# Shaping a minibinder for a putative phage metallopeptidase

Target sequence: MKRITLLFLLVSLLLSCTKDNDIVDSTLQRYLDDFQDEASKRGFKVNYETKKIEARLELHDNNANLGWCTYNSDRPNAITINSIYWDVLNALEKEKLIFHELGHCVLNRPHYDVTRTDGKCISIMHSGQACSDDYNETSRSRYLDELFFR

Starting binder: MKKGVAEFDPKEFFKFFKKMMQKAKKANPEKKKEALEILRRMFFLKAYYEEHGDPKALEALEKLEEEIEELLK

This is the structural model for those sequences.
């Protein structure tokens, strides 16, 4: 009887979680969740209920950009990822891409193109791809510290 | 040994990249994995060339184009 009640409550919770997230591609959802978690670890609150974000994979033939943020006045800001490149990226490259666009769309960060004297990036908000190989398991935490503290 | 004067054309790169991606998706899992890695390297070399103009990056890109064509034939 108690276990049947718990199962019924779990089903009710799942139905309560029917809040409309249809504007976020399921492939991208985990990166939005990870961004929120990494922000929380650093004392920064990201609330997608109050600042909704659209996120989609689309085929764009017209440029080399991996993705972008579209700022909107009458609808949520939107992240678009060029789907032709998605499958060639490794896991950390995918994360960096999404976090860079969330840096624009959620944190309102512009590009930050200052480099270290050794030529490495300071920020994942750097424009272009020249520093992309420096976002790895060793450096990841430093880049995320910079992202949320600046 | 001498190549004709080659000018990098981003539209031709993207067309080639898309063509190879389509072929890679139809390949067996092992060839697909290898092709996707070549395509990844090609993208980052192209981006590096566009930012710095280093002719060695363009030479490396051209070699990767030959490599993936051979792989997916």
């Amino acid at each position: 009887m108690k276990r049947i009640t718990l199962l019924f409550l779990l089903v009710s919770l799942l139905l309560s979680c029917t809040k409309d997230n249809d504007i976020v591609d399921s492939t991208l959802q985990r990166y939005l969740d990870d961004f929120q978690d990494e922000a929380s670890k650093r004392g920064f609150k990201v609330n997608y209920e109050t600042k909704k974000i659209e996120a989609r994979l689309e085929l764009h033939d017209n440029n080399a950009n991996l993705g972008w943020c579209t700022y909107n006045s009458d609808r949520p800001n939107a992240i678009t990822i060029n789907s032709i490149y998605w499958d060639v990226l490794n896991a950390l490259e995918k994360e960096k891409l999404i976090f860079h666009e969330l840096g624009h769309c959620v944190l309102n960060r512009p590009h930050y193109d200052v480099t270290r004297t050794d030529g490495k990036c300071i920020s994942i908000m750097h424009s272009g791809q020249a520093c992309s190989d420096d976002y790895n398991e060793t450096s990841r935490s430093r880049y995320l510290d910079e992202l949320f503290f600046r | 040994m001498k190549k004709g004067v080659a000018e990098f054309d981003p539209k031709e790169f993207f067309k080639f990249f898309k063509k190879m991606m389509q072929k890679a998706k139809k390949a067996n899992p092992e060839k697909k994995k290898e092709a996707l890695e070549i395509l990844r390297r090609m993208f980052f070399l192209k981006a590096y060339y566009e930012e710095h103009g280093d002719p060695k990056a363009l030479e490396a890109l051209e070699k990767l184009e030959e490599e993936i064509e051979e792989l997916l034939k």

The target is a putative phage metallopeptidase domain-containing protein from a Saprospiraceae bacterium. The site combines a hydrophobic patch (L66, I84, Y85, V88, L89), a mostly polar loop from L59 to A64, the acidic E93 and a stretch from G128 to S132. The 73-residue binder initially meets it with F14, F17 and K18 on helix 1, and R40, F43, F44, A47 and E51 on helix 2.

All structures here are predicted, and every outcome is computed from their interfaces rather than measured. Each variant is made from, and compared with, the best design so far, called the incumbent.

## 1. L36W

Problem: What does L36W do on helix 2?

Solution: The variant ranks worse. Binder L36 only grazes target D87 and V88, and with tryptophan the binder cannot be placed reliably. The large ring may not fit this edge of the site.

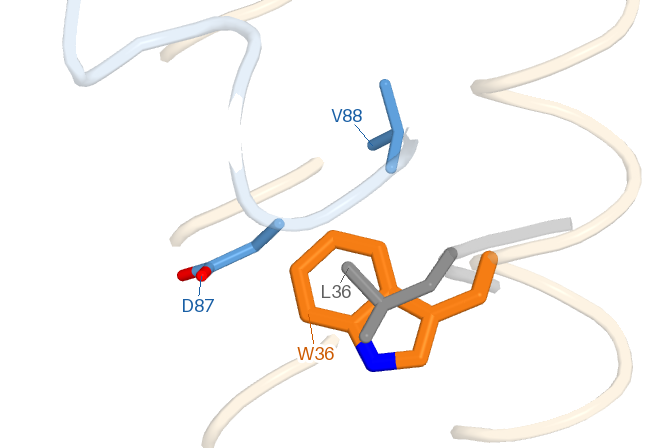
L36W beside target D87 and V88, with the old side chain gray, the new one orange and target residues blue. The close-ups each come from a single predicted structure, whose polar contacts are dashed; the text follows the consensus of the predictions, so the two can differ.

## 2. L36V+A47Y

Problem: How does L36V+A47Y, also on helix 2, fare?

Solution: It ranks worse, and its placement is uncertain. Binder A47 rests against target Q129, where tyrosine may be too bulky, although the shorter side chain at 36 could contribute.

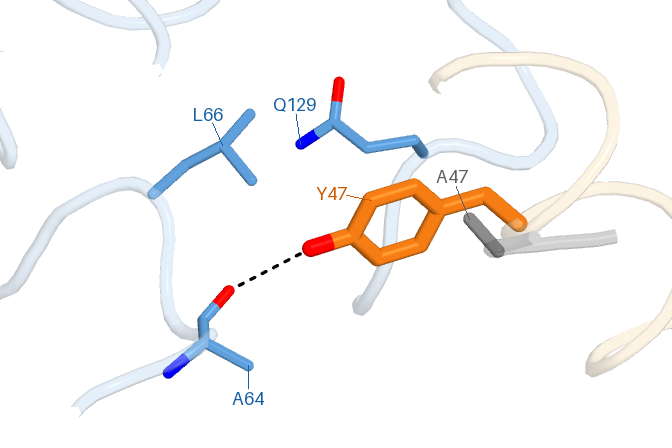
A47Y with target A64, L66 and Q129.

## 3. F14A+K19E

Problem: What follows from F14A+K19E on helix 1?

Solution: The ranking hardly moves, so the incumbent stays. Binder F14 lies against target D61, I84 and Y85, whereas alanine only skims these and N63. Binder position 19 makes no lasting contact with either charge. The ring appears dispensable despite its contacts.

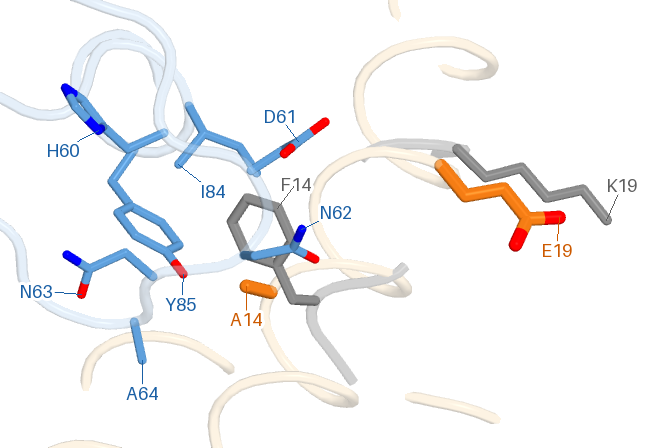
F14A+K19E with target D61, N63, I84 and Y85.

## 4. F44I

Problem: What happens when F44I replaces a ring on helix 2?

Solution: The result ranks worse. Binder F44 spans target L89, E93, Q129 and S132, and isoleucine leaves no dependable binding arrangement. A smaller, branched side chain probably cannot cover the same surface.

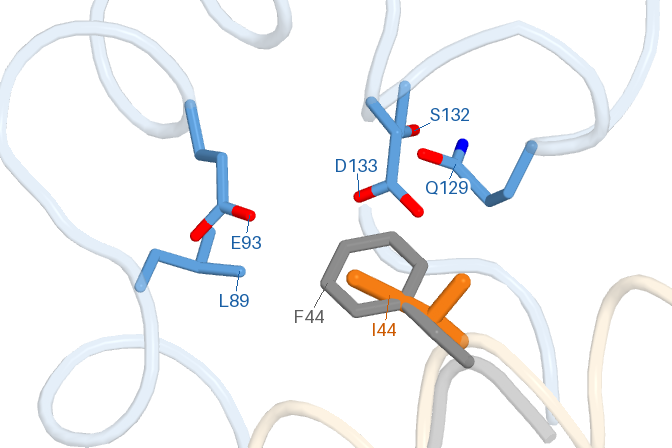
F44I with target L89, E93, Q129 and S132.

## 5. F43L+A47I

Problem: How does F43L+A47I, redistributing bulk along helix 2, compare?

Solution: It ranks far better and becomes the incumbent. Binder L43 keeps the ring's contacts with target L66 and Y85, while I47 reaches target L66 as well as Q129. Binder F14 loses target Y85. Two aliphatic side chains may fit around L66 more snugly, but this variant cannot divide the credit.

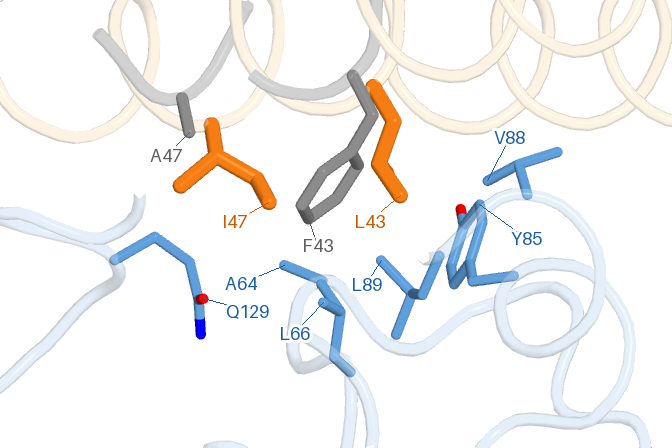
F43L+A47I with target L66, Y85 and Q129.

## 6. F14A

Problem: What does F14A do alone in this background?

Solution: This variant ranks better and is carried forward. Binder F14 touches target L59, D61 and I84; alanine sits against D61, N62 and N63. Binder K15 gains a backbone-to-backbone hydrogen bond with target D61, and binder K11 and F13 meet target N62 and Y85 respectively, though binder M21 and R40 lose packing. Removing the ring seems to let helix 1 settle against the loop.

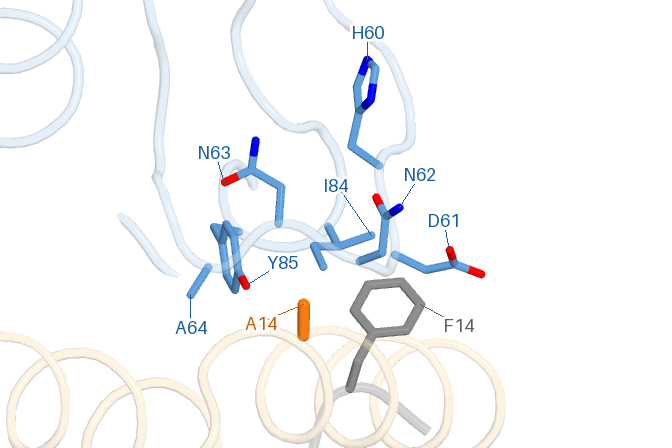
F14A with the target loop H60 to A64, plus I84 and Y85.

## 7. R40I+E51L

Problem: What if R40I+E51L makes two charged helix 2 residues hydrophobic?

Solution: The pair ranks far worse, with no trustworthy placement. Binder R40 forms a salt bridge with target E93 and a hydrogen bond to the V88 backbone, and isoleucine can make neither. That is a plausible cause, but binder E51, which touches target A130, changes too.

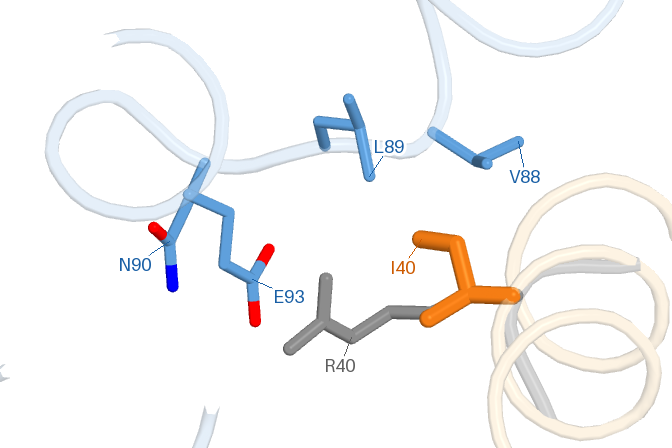
R40I, laid onto the earlier design's pose, with target V88, L89, N90 and E93.

## 8. I47Y+E51D

Problem: Where does I47Y+E51D on helix 2 rank?

Solution: Worse than the incumbent. Binder Y47 keeps target L66 and Q129, binder D51 keeps target A130, and they add hydrogen bonds to the L66 and A130 backbones respectively. The contacts do not explain the decline; extra hydrogen bonds need not mean a better fit.

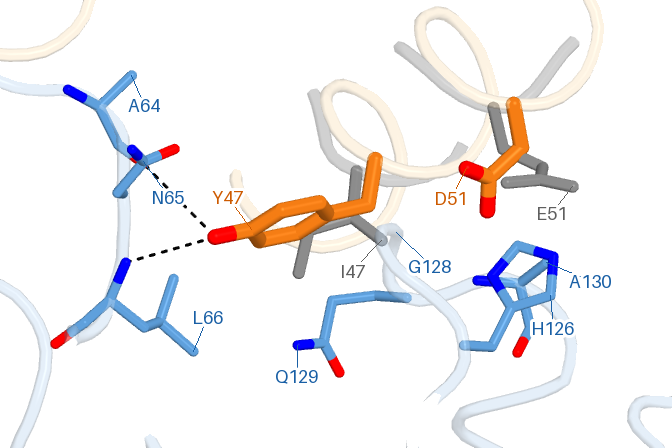
I47Y+E51D with target L66, Q129 and A130.

## 9. M21L

Problem: Does M21L on helix 1 change the ranking?

Solution: It ranks about the same and is not kept. Methionine brushes target I84 and V88, while leucine sits more firmly on I84, a contact that apparently adds little.

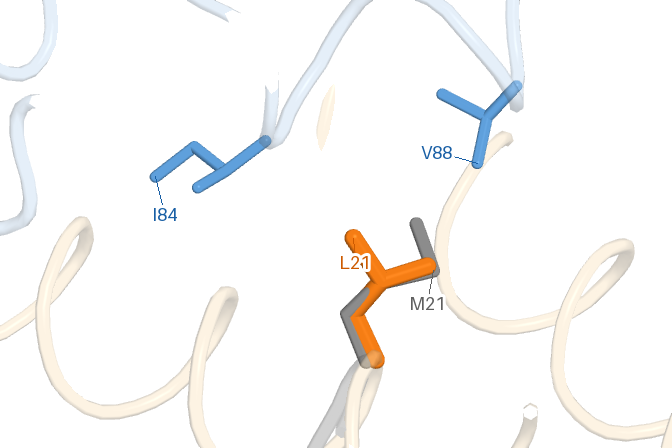
M21L with target I84 and V88.

## 10. K11H+M21I

Problem: What comes of K11H+M21I on helix 1?

Solution: Together they rank worse. Binder H11 keeps lysine's contact with target N62 and adds a hydrogen bond to its backbone, while position 21 still just skims target I84 and V88. Binder R40 trades its hydrogen bond to target V88 for packing, which may matter, but neither mutation can be singled out.

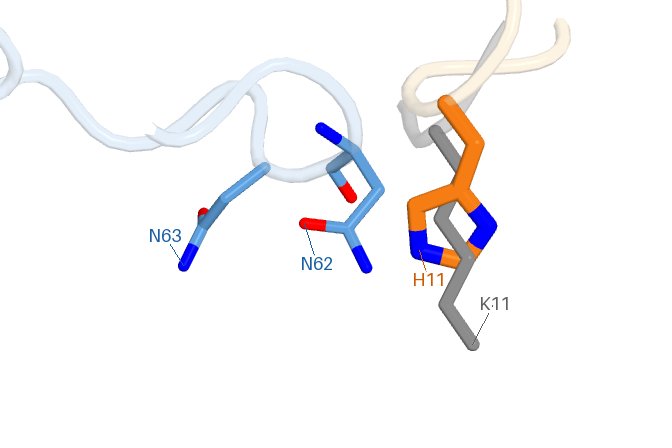
K11H with target N62 and N63.

## 11. A6E

Problem: What is the effect of A6E in a binder loop?

Solution: The rank is essentially unchanged, and alanine stays. Neither side chain has a consistent partner on the target.

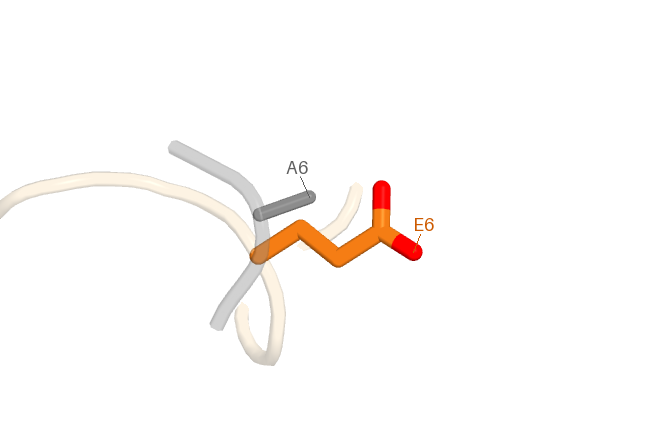
A6E, with no target residue close enough to draw.

## 12. K25I

Problem: How does K25I on helix 1 perform?

Solution: It ranks roughly level and is set aside. Lysine's faint contact with target D87 disappears, suggesting that these opposite charges contribute little.

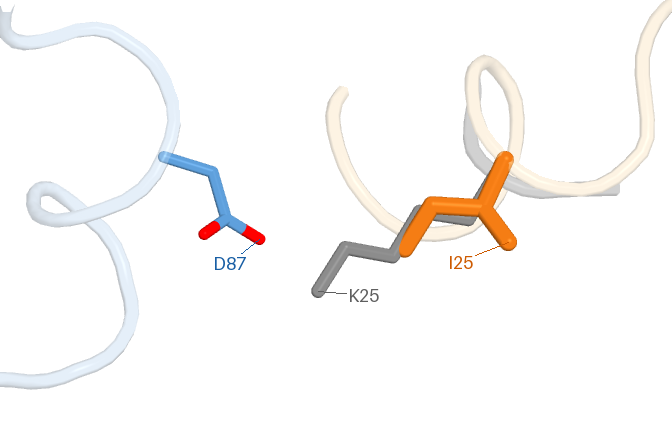
K25I with target D87.

## 13. L43F

Problem: What happens when L43F restores the original helix 2 residue?

Solution: The reversion ranks worse. Phenylalanine adds target V88 and L89 to leucine's L66 and Y85, but binder K11 loses target N62, and binder A14 loses target N62 and N63. The ring may shift helix 1 off the loop. This isolates a preference for leucine in this background.

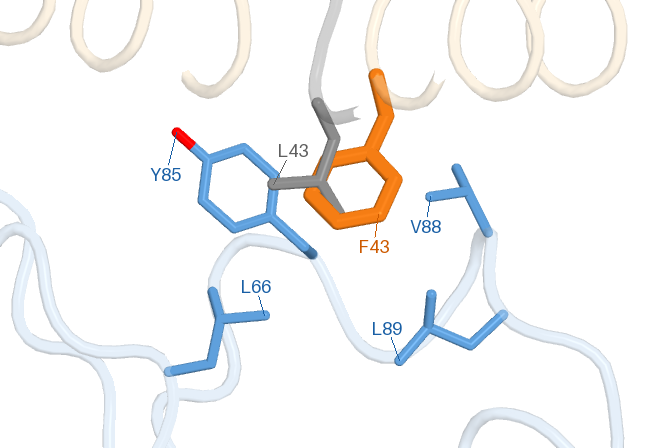
L43F with target L66, Y85, V88 and L89.

## 14. D9N+K18M

Problem: How does D9N+K18M, removing two charges, compare?

Solution: It ranks better and takes over as incumbent. On helix 1, M18 keeps lysine's packing against target L59, D61 and I84 but gives up the salt bridge to D61. Methionine plausibly suits the two hydrophobic neighbours, and exposed salt bridges often contribute little. Binder loop position 9 has no stable contact before or after, though D9N may still play a part.

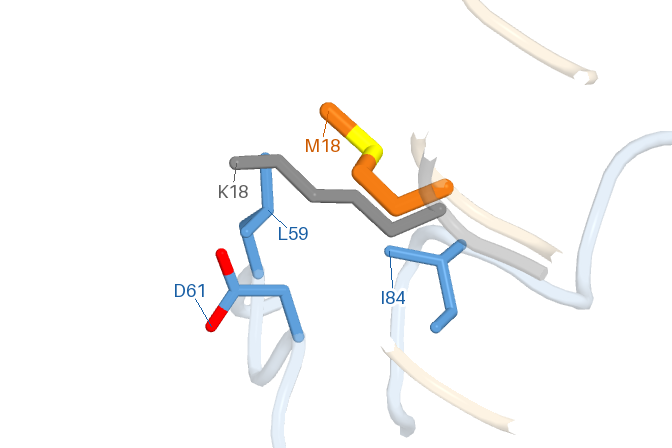
K18M with target L59, D61 and I84.

## 15. A14M

Problem: What does A14M do on helix 1?

Solution: Methionine ranks worse. It touches target D61 and I84 in place of alanine's N62 and N63. Binder K15 and R40 lose their hydrogen bonds to the target backbone, and binder F13 leaves target Y85, although binder I47 gains target L66. Like phenylalanine, methionine may hold the helix away from the loop.

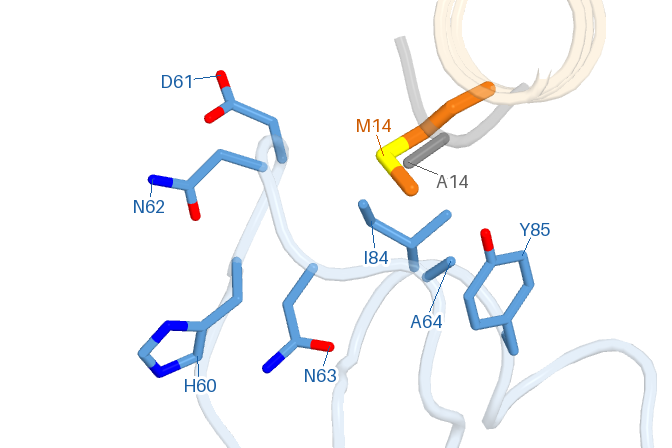
A14M with target D61, N62, N63 and I84.

## 16. M21L+K46A

Problem: How does M21L+K46A, spanning helices 1 and 2, fare?

Solution: It ranks far worse. Binder position 21 still only grazes target I84 and V88, while alanine removes binder K46's hydrogen bond to the target A64 backbone. Binder A14 and K15 lose their hold on target D61 to N63, though binder I47 gains target L66 and G128. A looser grip on the loop may be responsible.

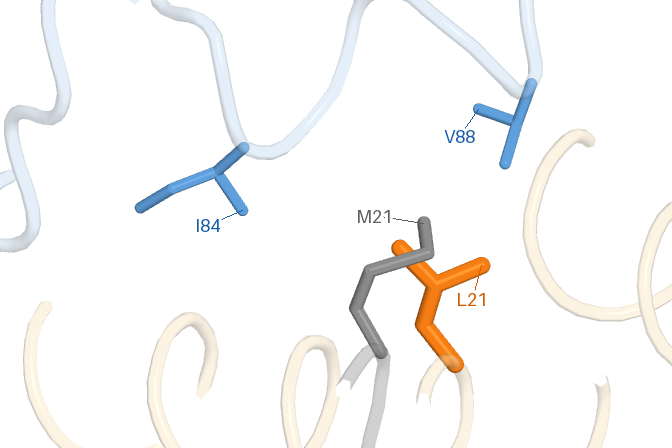
M21L with target I84 and V88.

## 17. L36I+A60E

Problem: What results from L36I+A60E on helices 2 and 3?

Solution: The ranking is much the same, and neither is kept. Binder L36 lightly touches target V88, and isoleucine adds only a glancing contact with target D87. Binder position 60 has no steady partner either way.

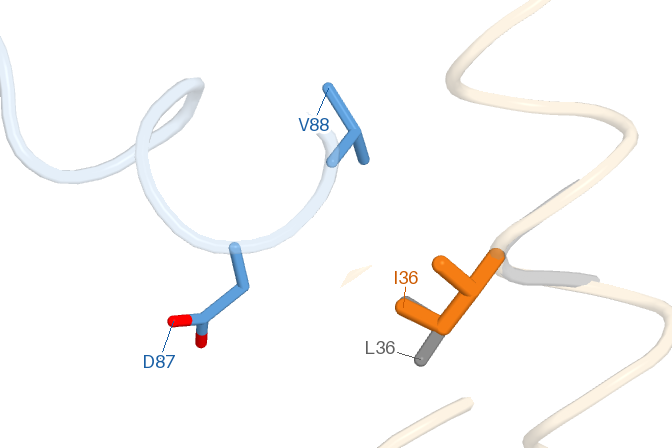
L36I with target D87 and V88.

## 18. A6E

Problem: How does A6E behave now that the incumbent carries D9N+K18M?

Solution: Again it ranks about level and is not adopted. This binder loop position still makes no regular contact with the target.

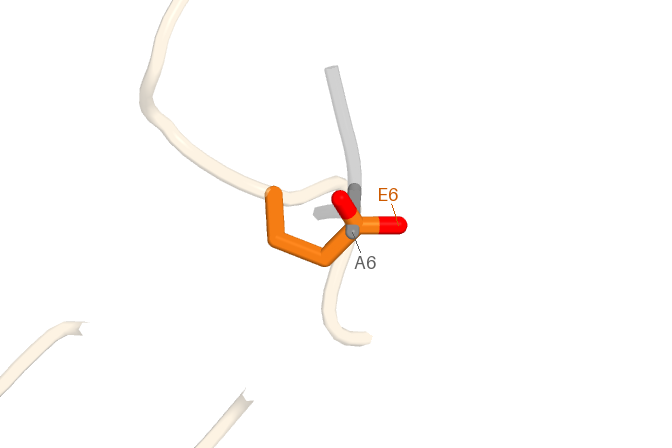
A6E, with no target residue within drawing distance.

## 19. K46A+L61I

Problem: What happens when K46A+L61I pairs the helix 2 mutation with one on helix 3?

Solution: It ranks about the same, so the incumbent stands. The hydrogen bond from binder K46 to target A64 goes, and binder position 61 stays out of the interface. Binder A14 and K15 again lose their loop contacts, but now binder P10 meets target N62 and N63, and binder K11 bonds backbone to backbone with target D61. This substitute grip, one helical turn earlier, may explain the contrast with variant 16.

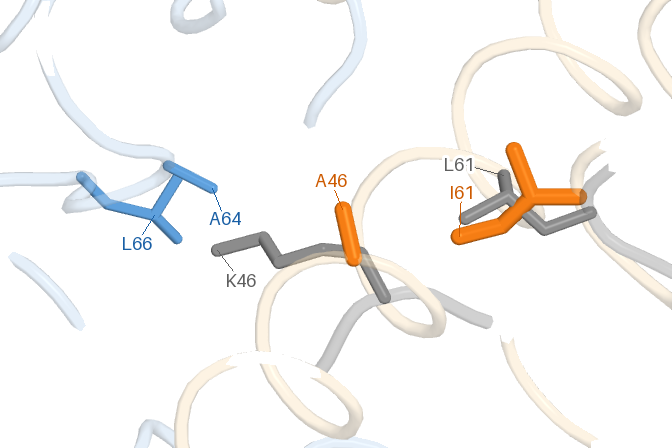
K46A+L61I with target A64 and L66.

## The best design and what the target wants

Variant 14 is the overall best. It carries D9N+F14A+K18M+F43L+A47I, ranks far better than the start and has a confidently predicted interface.

Final binder: MKKGVAEFNPKEFAKFFMKMMQKAKKANPEKKKEALEILRRMLFLKIYYEEHGDPKALEALEKLEEEIEELLK

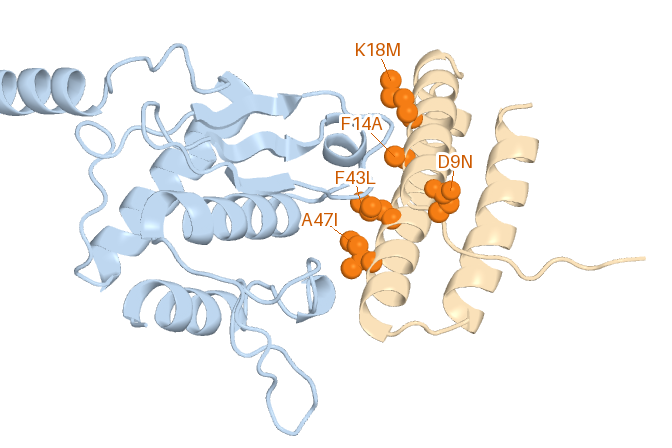
The final complex, with the target pale blue, the binder pale orange and side chains that differ from the start as orange spheres.

On binder helix 1, the predictions favor a close approach to target D61 to N63, with a small alanine at 14 and a backbone hydrogen bond to D61. Aromatic binder F13 and F17 together cover target I84, Y85 and V88. Methionine at 18, tested only alongside D9N, appears to suit target L59 and I84.

On helix 2, they favor leucine at 43 against target L66 and Y85, phenylalanine at 44 against target L89 and E93, and isoleucine at 47 against target Q129, though that last choice is never tested alone. The best design also retains binder R40 for target E93 and V88, binder E51 by target A130, and binder K46, whose bond to target A64 seems dispensable when the loop is held another way.

The predictions argue against bulk at binder positions 14 and 43, tryptophan at 36, isoleucine at 44, and making 40 and 51 hydrophobic together. Both variants with tyrosine at 47 also rank worse. Peripheral mutations at 6, 25 and 60 offer no evident gain, and a close fit to the target loop appears to count for more than extra contacts.